Designing a Minibinder for a Chloroflexota 4-Vinyl Reductase

A tryptophan, set among nonpolar side chains on a largely helical surface, is the landmark of this site. The target is a 4-vinyl reductase from Chloroflexota, possibly just one domain of it. All structures and binding effects here are computed, and none is measured.

Target sequence: MTGQQESGYLYPNKMARIHVLSIEETIGHAAMMAVFETAKIPPELYPPANNFAKGFDFAYYGAIGATLEKMYGPRGERGLMLHAGRAAFDDGLAQYGGALGTSELAFKAIPTAAKLKIGIMAVAEAFNKFSDQLTEVSEESDHFVYTIRRCPACWGRTSPRPVCATTIGLLEAAFKWVSGGALFDITEVECIAMGHAACVFHVGKTPVAQSTGENED

Starting binder sequence: MAEDLSKIDKAIILYVKKIQDFFIHFFGDDDDDDDVREIIRRMFASLVERLLAENDDDDDDDDDD

Predicted structure:
Amino acid sequence: MTGQQESGYLYPNKMARIHVLSIEETIGHAAMMAVFETAKIPPELYPPANNFAKGFDFAYYGAIGATLEKMYGPRGERGLMLHAGRAAFDDGLAQYGGALGTSELAFKAIPTAAKLKIGIMAVAEAFNKFSDQLTEVSEESDHFVYTIRRCPACWGRTSPRPVCATTIGLLEAAFKWVSGGALFDITEVECIAMGHAACVFHVGKTPVAQSTGENED
Amino acid sequence: MAEDLSKIDKAIILYVKKIQDFFIHFFGDDDDDDDVREIIRRMFASLVERLLAENDDDDDDDDDD
């Protein structure tokens, strides 16, 4: 087996660090070391550095997901990726305390769609500025379209299904924060791993009805 | 037309400022990278300008047909 071929496209070390460490919290240290070994990620990249330099190659990022899919199946990998995506925002939110959309009374005057637009544009622009990810946002009447043309999560992967659930988790947490606690439908409708030209996400503007936690079904 | 800041526009500016502060905290390591903090400030200044222009547009050329 040859070593993992690098892509030359780089992700911020700290974002990769949050990704790796949040997954490790779920699967344990020994399993994460097995992931690095199986994926042939150089051991000096563990843990990814705690800085925002672009130092973590997309091929290693994609290989983590591919290896987790082999170890835990597609549903297990999806759950780990959703969790890791949420963690990217949740760690920052723990330090900032509380939901943004309800932190000031004046914010209630801002339409929800505007809060969501601000949030999704900010997220996309941050990845474009601080990584080699290429991300675009456009808007439809009932959803946003979040398009990644160069994507670390699916780099080097081939799949009959979308595999970029870490982006879904990230957008879910971001929208929850900017809206003041609401959840929204987010789906990956195209994925480069499936043979499409880009990873395309539809991000709904209408909050989904939340169960009370004591579901009657 | 762009001379007035409505209550909504003022709320949007404060709202974006809160997001900017979060991004500065999250992406700007303390004192190590003033360039990152400046990039974030410029990013959000551009976002605010775009959002306020969209909110102030009461003339709708698309619907005059």

The 65-residue binder lays two helices on the site. Helix 1 runs from the target's I110, past that tryptophan, W177, to F52, while helix 2 follows the target from F130 to K117. Each variant changes the binder and is compared with the working design, the best so far.

Variant 1. With I8V+Y15A, computed binding goes down. In helix 1, the binder's Y15 lies against the target's L100, F107, I110, K115, I118 and V178, and hydrogen-bonds to the V178 backbone. Alanine retains only I110. Binder position 8 merely loses a faint touch on the target's A109, so the missing ring is the likelier cause, though the changes are not separated.

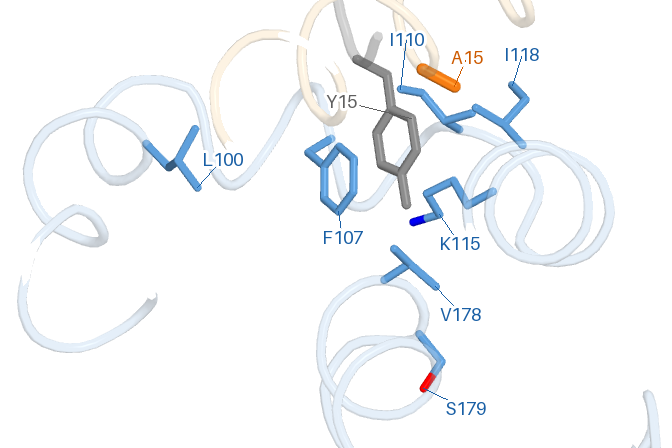
Y15A near target L100, F107, I110, K115, I118 and V178, with the old side chain gray, the new one orange and target residues blue. These views use one predicted model apiece and draw its polar contacts as dashes; the discussion ignores those that don't recur across predictions.

Variant 2. E54D leaves predicted binding about the same. The shorter aspartate in helix 2 gives up the salt bridge to the target's K117. That pair seems to contribute little, as is common when water competes for the charges.

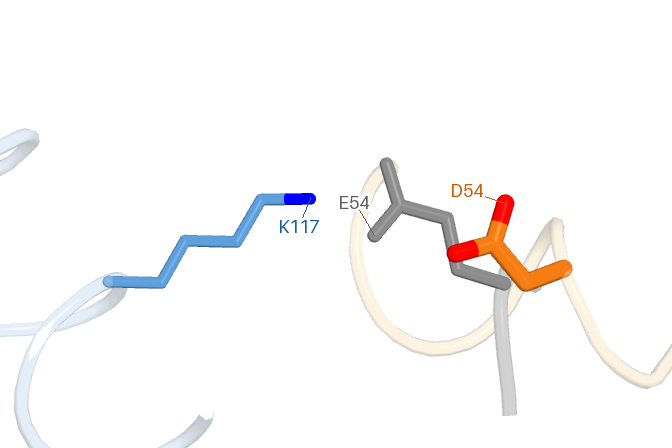
E54D beside target K117.

Variant 3. Y15Q is far inferior by the score. The variant cannot be placed reliably on the target, so its contacts are unknown. Glutamine can form hydrogen bonds, but presumably cannot replace a broad ring among nonpolar neighbours.

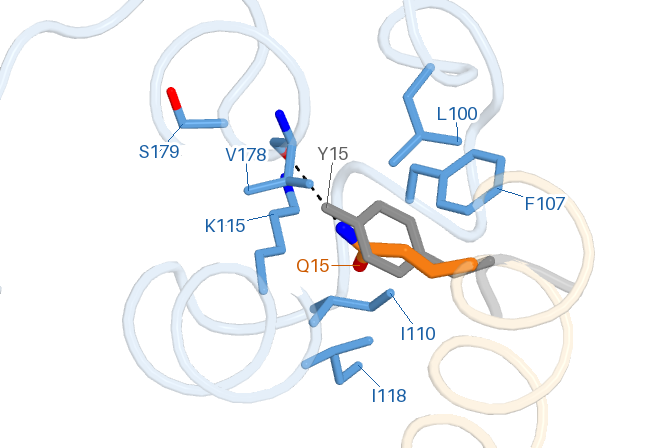
Y15Q with target L100, F107, I110, K115, I118 and V178.

Variant 4. V36N is predicted to bind more tightly and becomes the working design. This helix 2 position rests on the target's F130 both before and after. Elsewhere, the binder's K18 loses its salt bridge to target E104, and its H25 leaves target Q95. These contacts do not explain the gain.

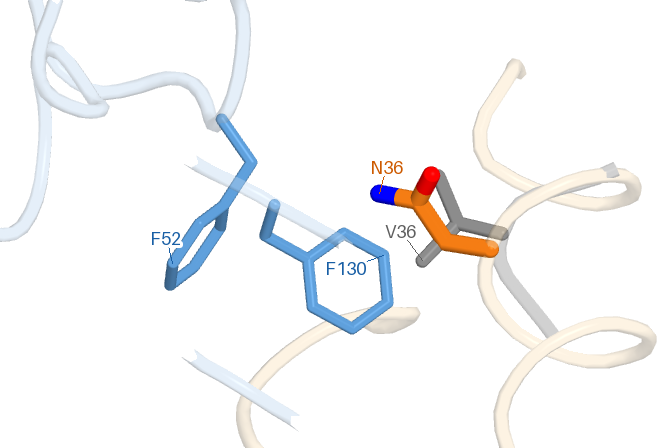
V36N near target F52 and F130.

Variant 5. Y15E sends computed binding sharply down. Glutamate keeps contact with the target's I110 but loses the rest of tyrosine's packing and the bond to target V178. Like alanine and glutamine, it probably fills the space poorly, and a charge in such oily surroundings may add to the cost.

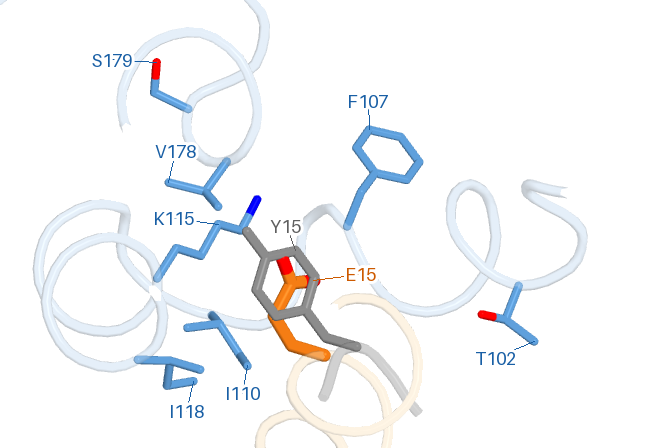
Y15E among target T102, F107, I110, K115, I118 and V178.

Variant 6. The predicted effect of F44M is negative. Either side chain reaches from helix 2 to the target's A122, but the binder's Y15 now loses its packing against target V178. The rigid ring may brace the binder's helices better than flexible methionine does.

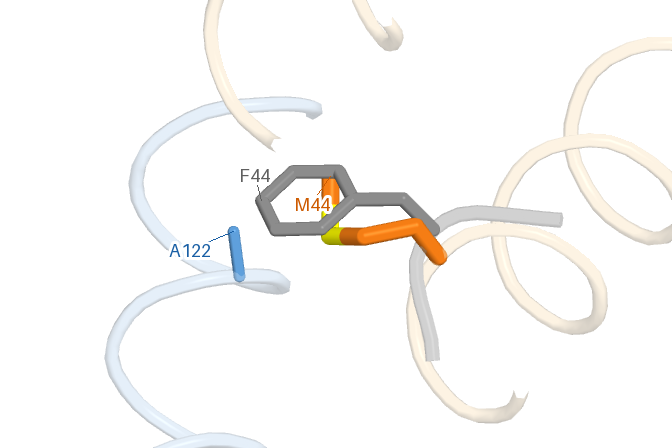
F44M next to target A122.

Variant 7. K18W+H25L is predicted to bind much more weakly. In helix 1, tryptophan trades the target's F107 for L100, W177 and a hydrogen bond to the G101 backbone. Leucine keeps target Y96 and adds L100. Meanwhile, the binder's Y15 loses both its packing and its bond with target V178, bonding to the K115 backbone instead. That disturbance may outweigh the new contacts, but neither change can be blamed alone.

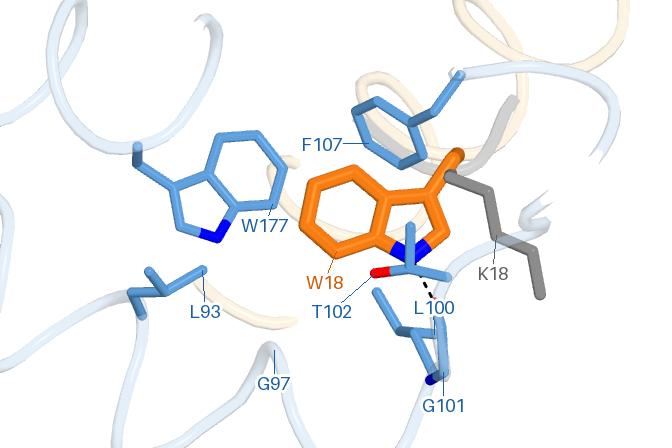
K18W near target L100, G101, F107 and W177.

Variant 8. I19F+D30Q is inferior by the score. The binder's I19 sits against the target's W177, and phenylalanine extends this to I118, G119 and V178. The binder's Y15 stops packing against V178, and its L47 leaves I118, which suggests crowding. Loop position 30 only brushes the target either way, though its share of the loss is unknown.

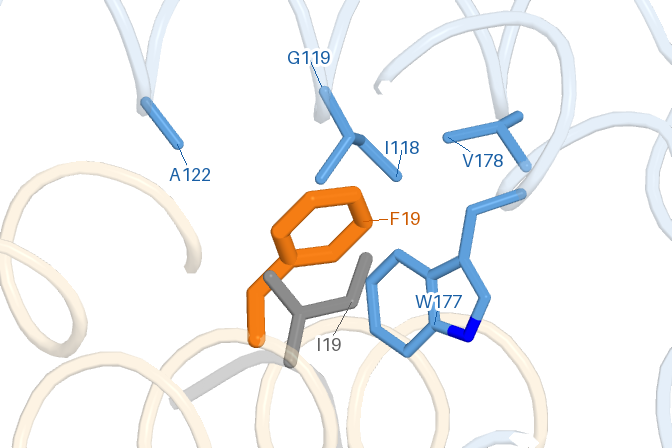
I19F with target I118, G119, W177 and V178.

Variant 9. I8L makes no appreciable difference to computed binding. Leucine replaces a glancing contact with the target's A109 by packing on I110, while the binder's L47 loses target I118. This end of helix 1 appears to offer little to gain.

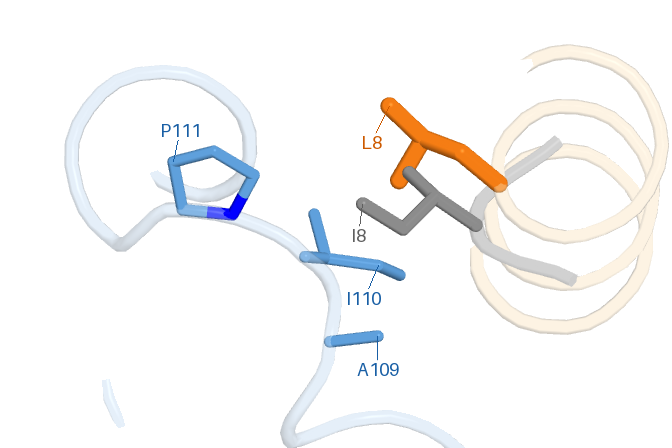
I8L beside target A109, I110 and P111.

Variant 10. For N36Y, computed binding falls. Tyrosine keeps the target's F130 and adds F52, but the binder's F22 loses target L93 and its L47 loses target I118. The ring may shift the binder slightly. Since asparagine also beats valine, extra nonpolar surface seems unhelpful here.

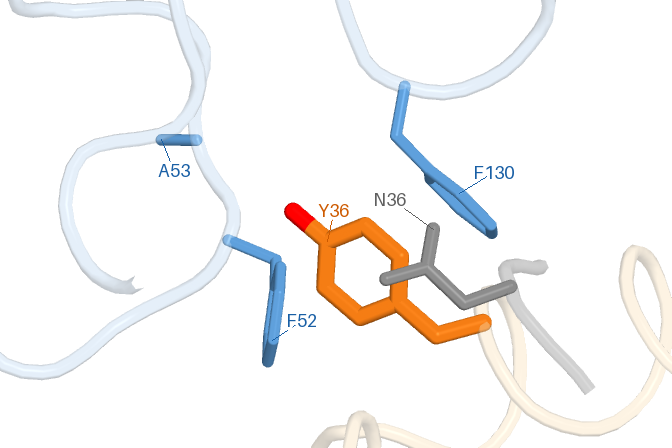
N36Y near target F52, A53 and F130.

Variant 11. F23L+D30E has a strongly negative predicted effect. The binder's F23 covers the target's A122 and A126, whereas leucine only grazes A126, and the binder's F26 loses target I18. Loop position 30 gives up only faint contacts. Small alanines leave room for a large ring, so underfilling is a plausible cause, though it is not isolated.

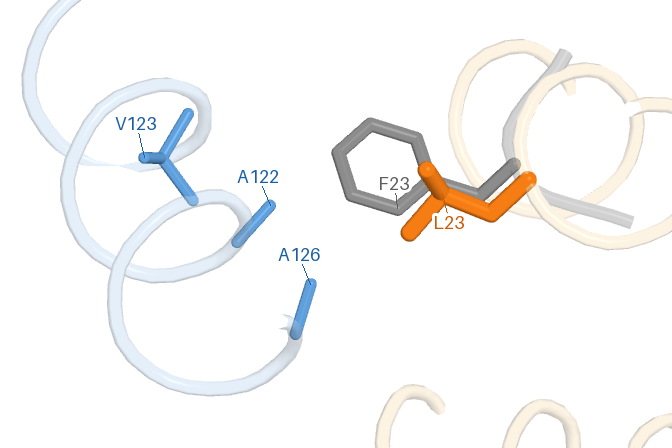
F23L opposite target A122, V123 and A126.

Variant 12. D29N scores about level with the working design. Neutralizing this loop residue removes its salt bridge to the target's K14, apparently another dispensable charge pair.

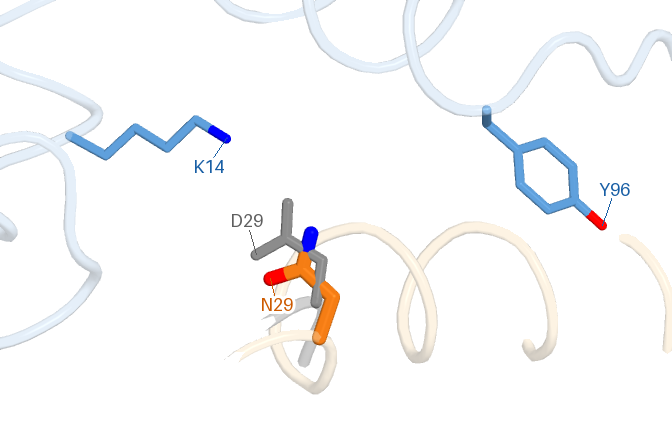
D29N near target K14 and Y96.

Variant 13. With I19K+F22V, computed binding drops steeply. No dependable binding arrangement emerges. In the working design, both binder residues touch the target's W177, and F22 also meets F89, G92 and L93. Placing a charge in this nonpolar patch and shrinking the ring could each be damaging.

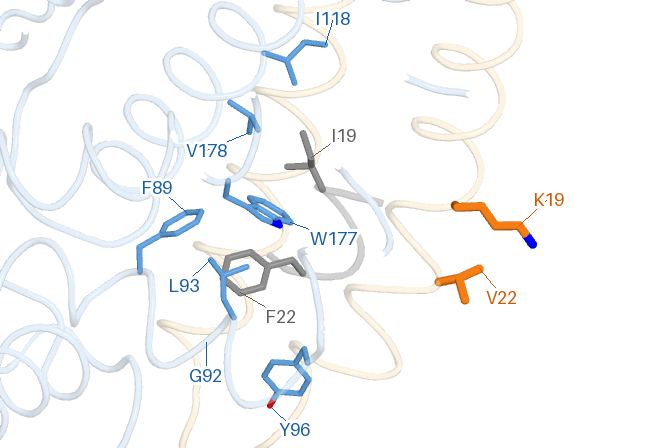
I19K+F22V laid onto the earlier design's pose, with target F89, G92, L93, Y96 and W177.

Variant 14. L47I is superior by the score and is carried forward. Leucine in helix 2 meets the target's I118, while isoleucine also reaches M121 and A122. The two are equal in size, so branching nearer the backbone probably fits this nonpolar surface better.

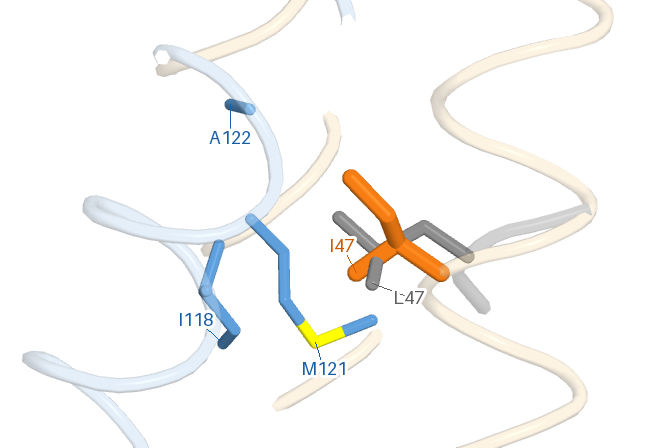
L47I against target I118, M121 and A122.

Variant 15. D31E+L51M raises computed binding, and both changes enter the working design. Loop position 31 has no lasting target contact in either form. In helix 2, methionine keeps leucine's contacts with the target's K117 and I118 and adds A114 and M121. Its longer reach is the likelier explanation, although neither change is tested alone.

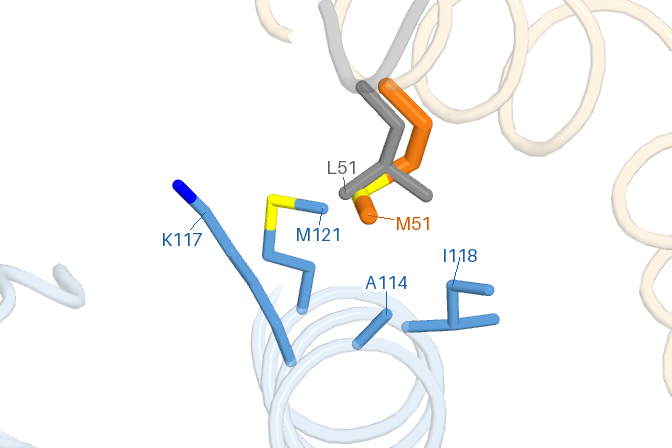
L51M among target A114, K117, I118 and M121.

Variant 16. F26Y leaves computed binding essentially unchanged and is not kept. At the end of helix 1, tyrosine retains the target's F52 and G92 and gains a hydrogen bond to the A88 backbone, but loses M15 and I18. The new bond may simply offset the lost packing.

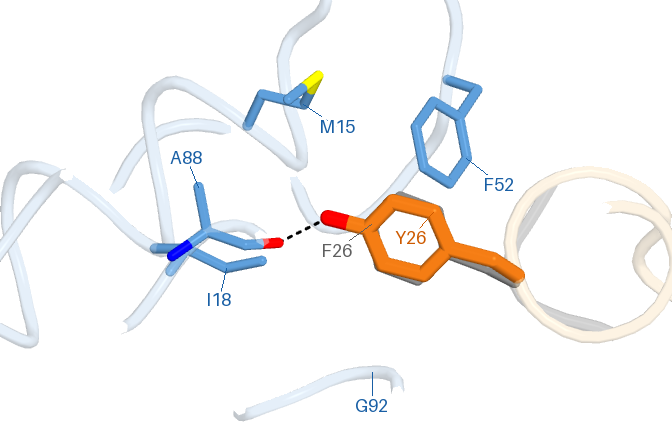
F26Y with target M15, I18, F52, A88 and G92.

The best design overall is variant 15, which carries D31E+V36N+L47I+L51M. It is predicted to bind far more tightly than the start, and its interface is modelled with confidence.

Final binder sequence: MAEDLSKIDKAIILYVKKIQDFFIHFFGDDEDDDDNREIIRRMFASIVERMLAENDDDDDDDDDD

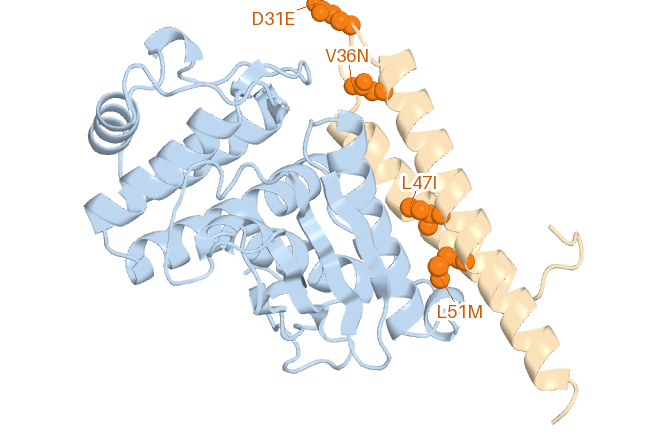
The final complex, with the target pale blue, the binder pale orange and the side chains that differ from the start as orange spheres.

The predictions favor a binder that covers this target with well-fitted nonpolar side chains. The clearest requirement is tyrosine at binder position 15, between the target's F107, I118 and V178. They also support keeping the binder's I19 and F22 against target W177, and its F23 over target A122 and A126, though that evidence comes from paired changes.

Along helix 2, the predictions favor phenylalanine at binder position 44, isoleucine at 47 and probably methionine at 51, together covering the target's A114, I118, M121 and A122. Position 36, beside target F130, does best with small, polar asparagine. Position 26 accepts phenylalanine or tyrosine, and the salt bridges to target K14 and K117 each appear optional.

The predictions argue against shrinking the interface rings or putting charges in the nonpolar centre. They also discourage extra bulk that gains contacts locally while loosening established ones, especially those of the binder's Y15.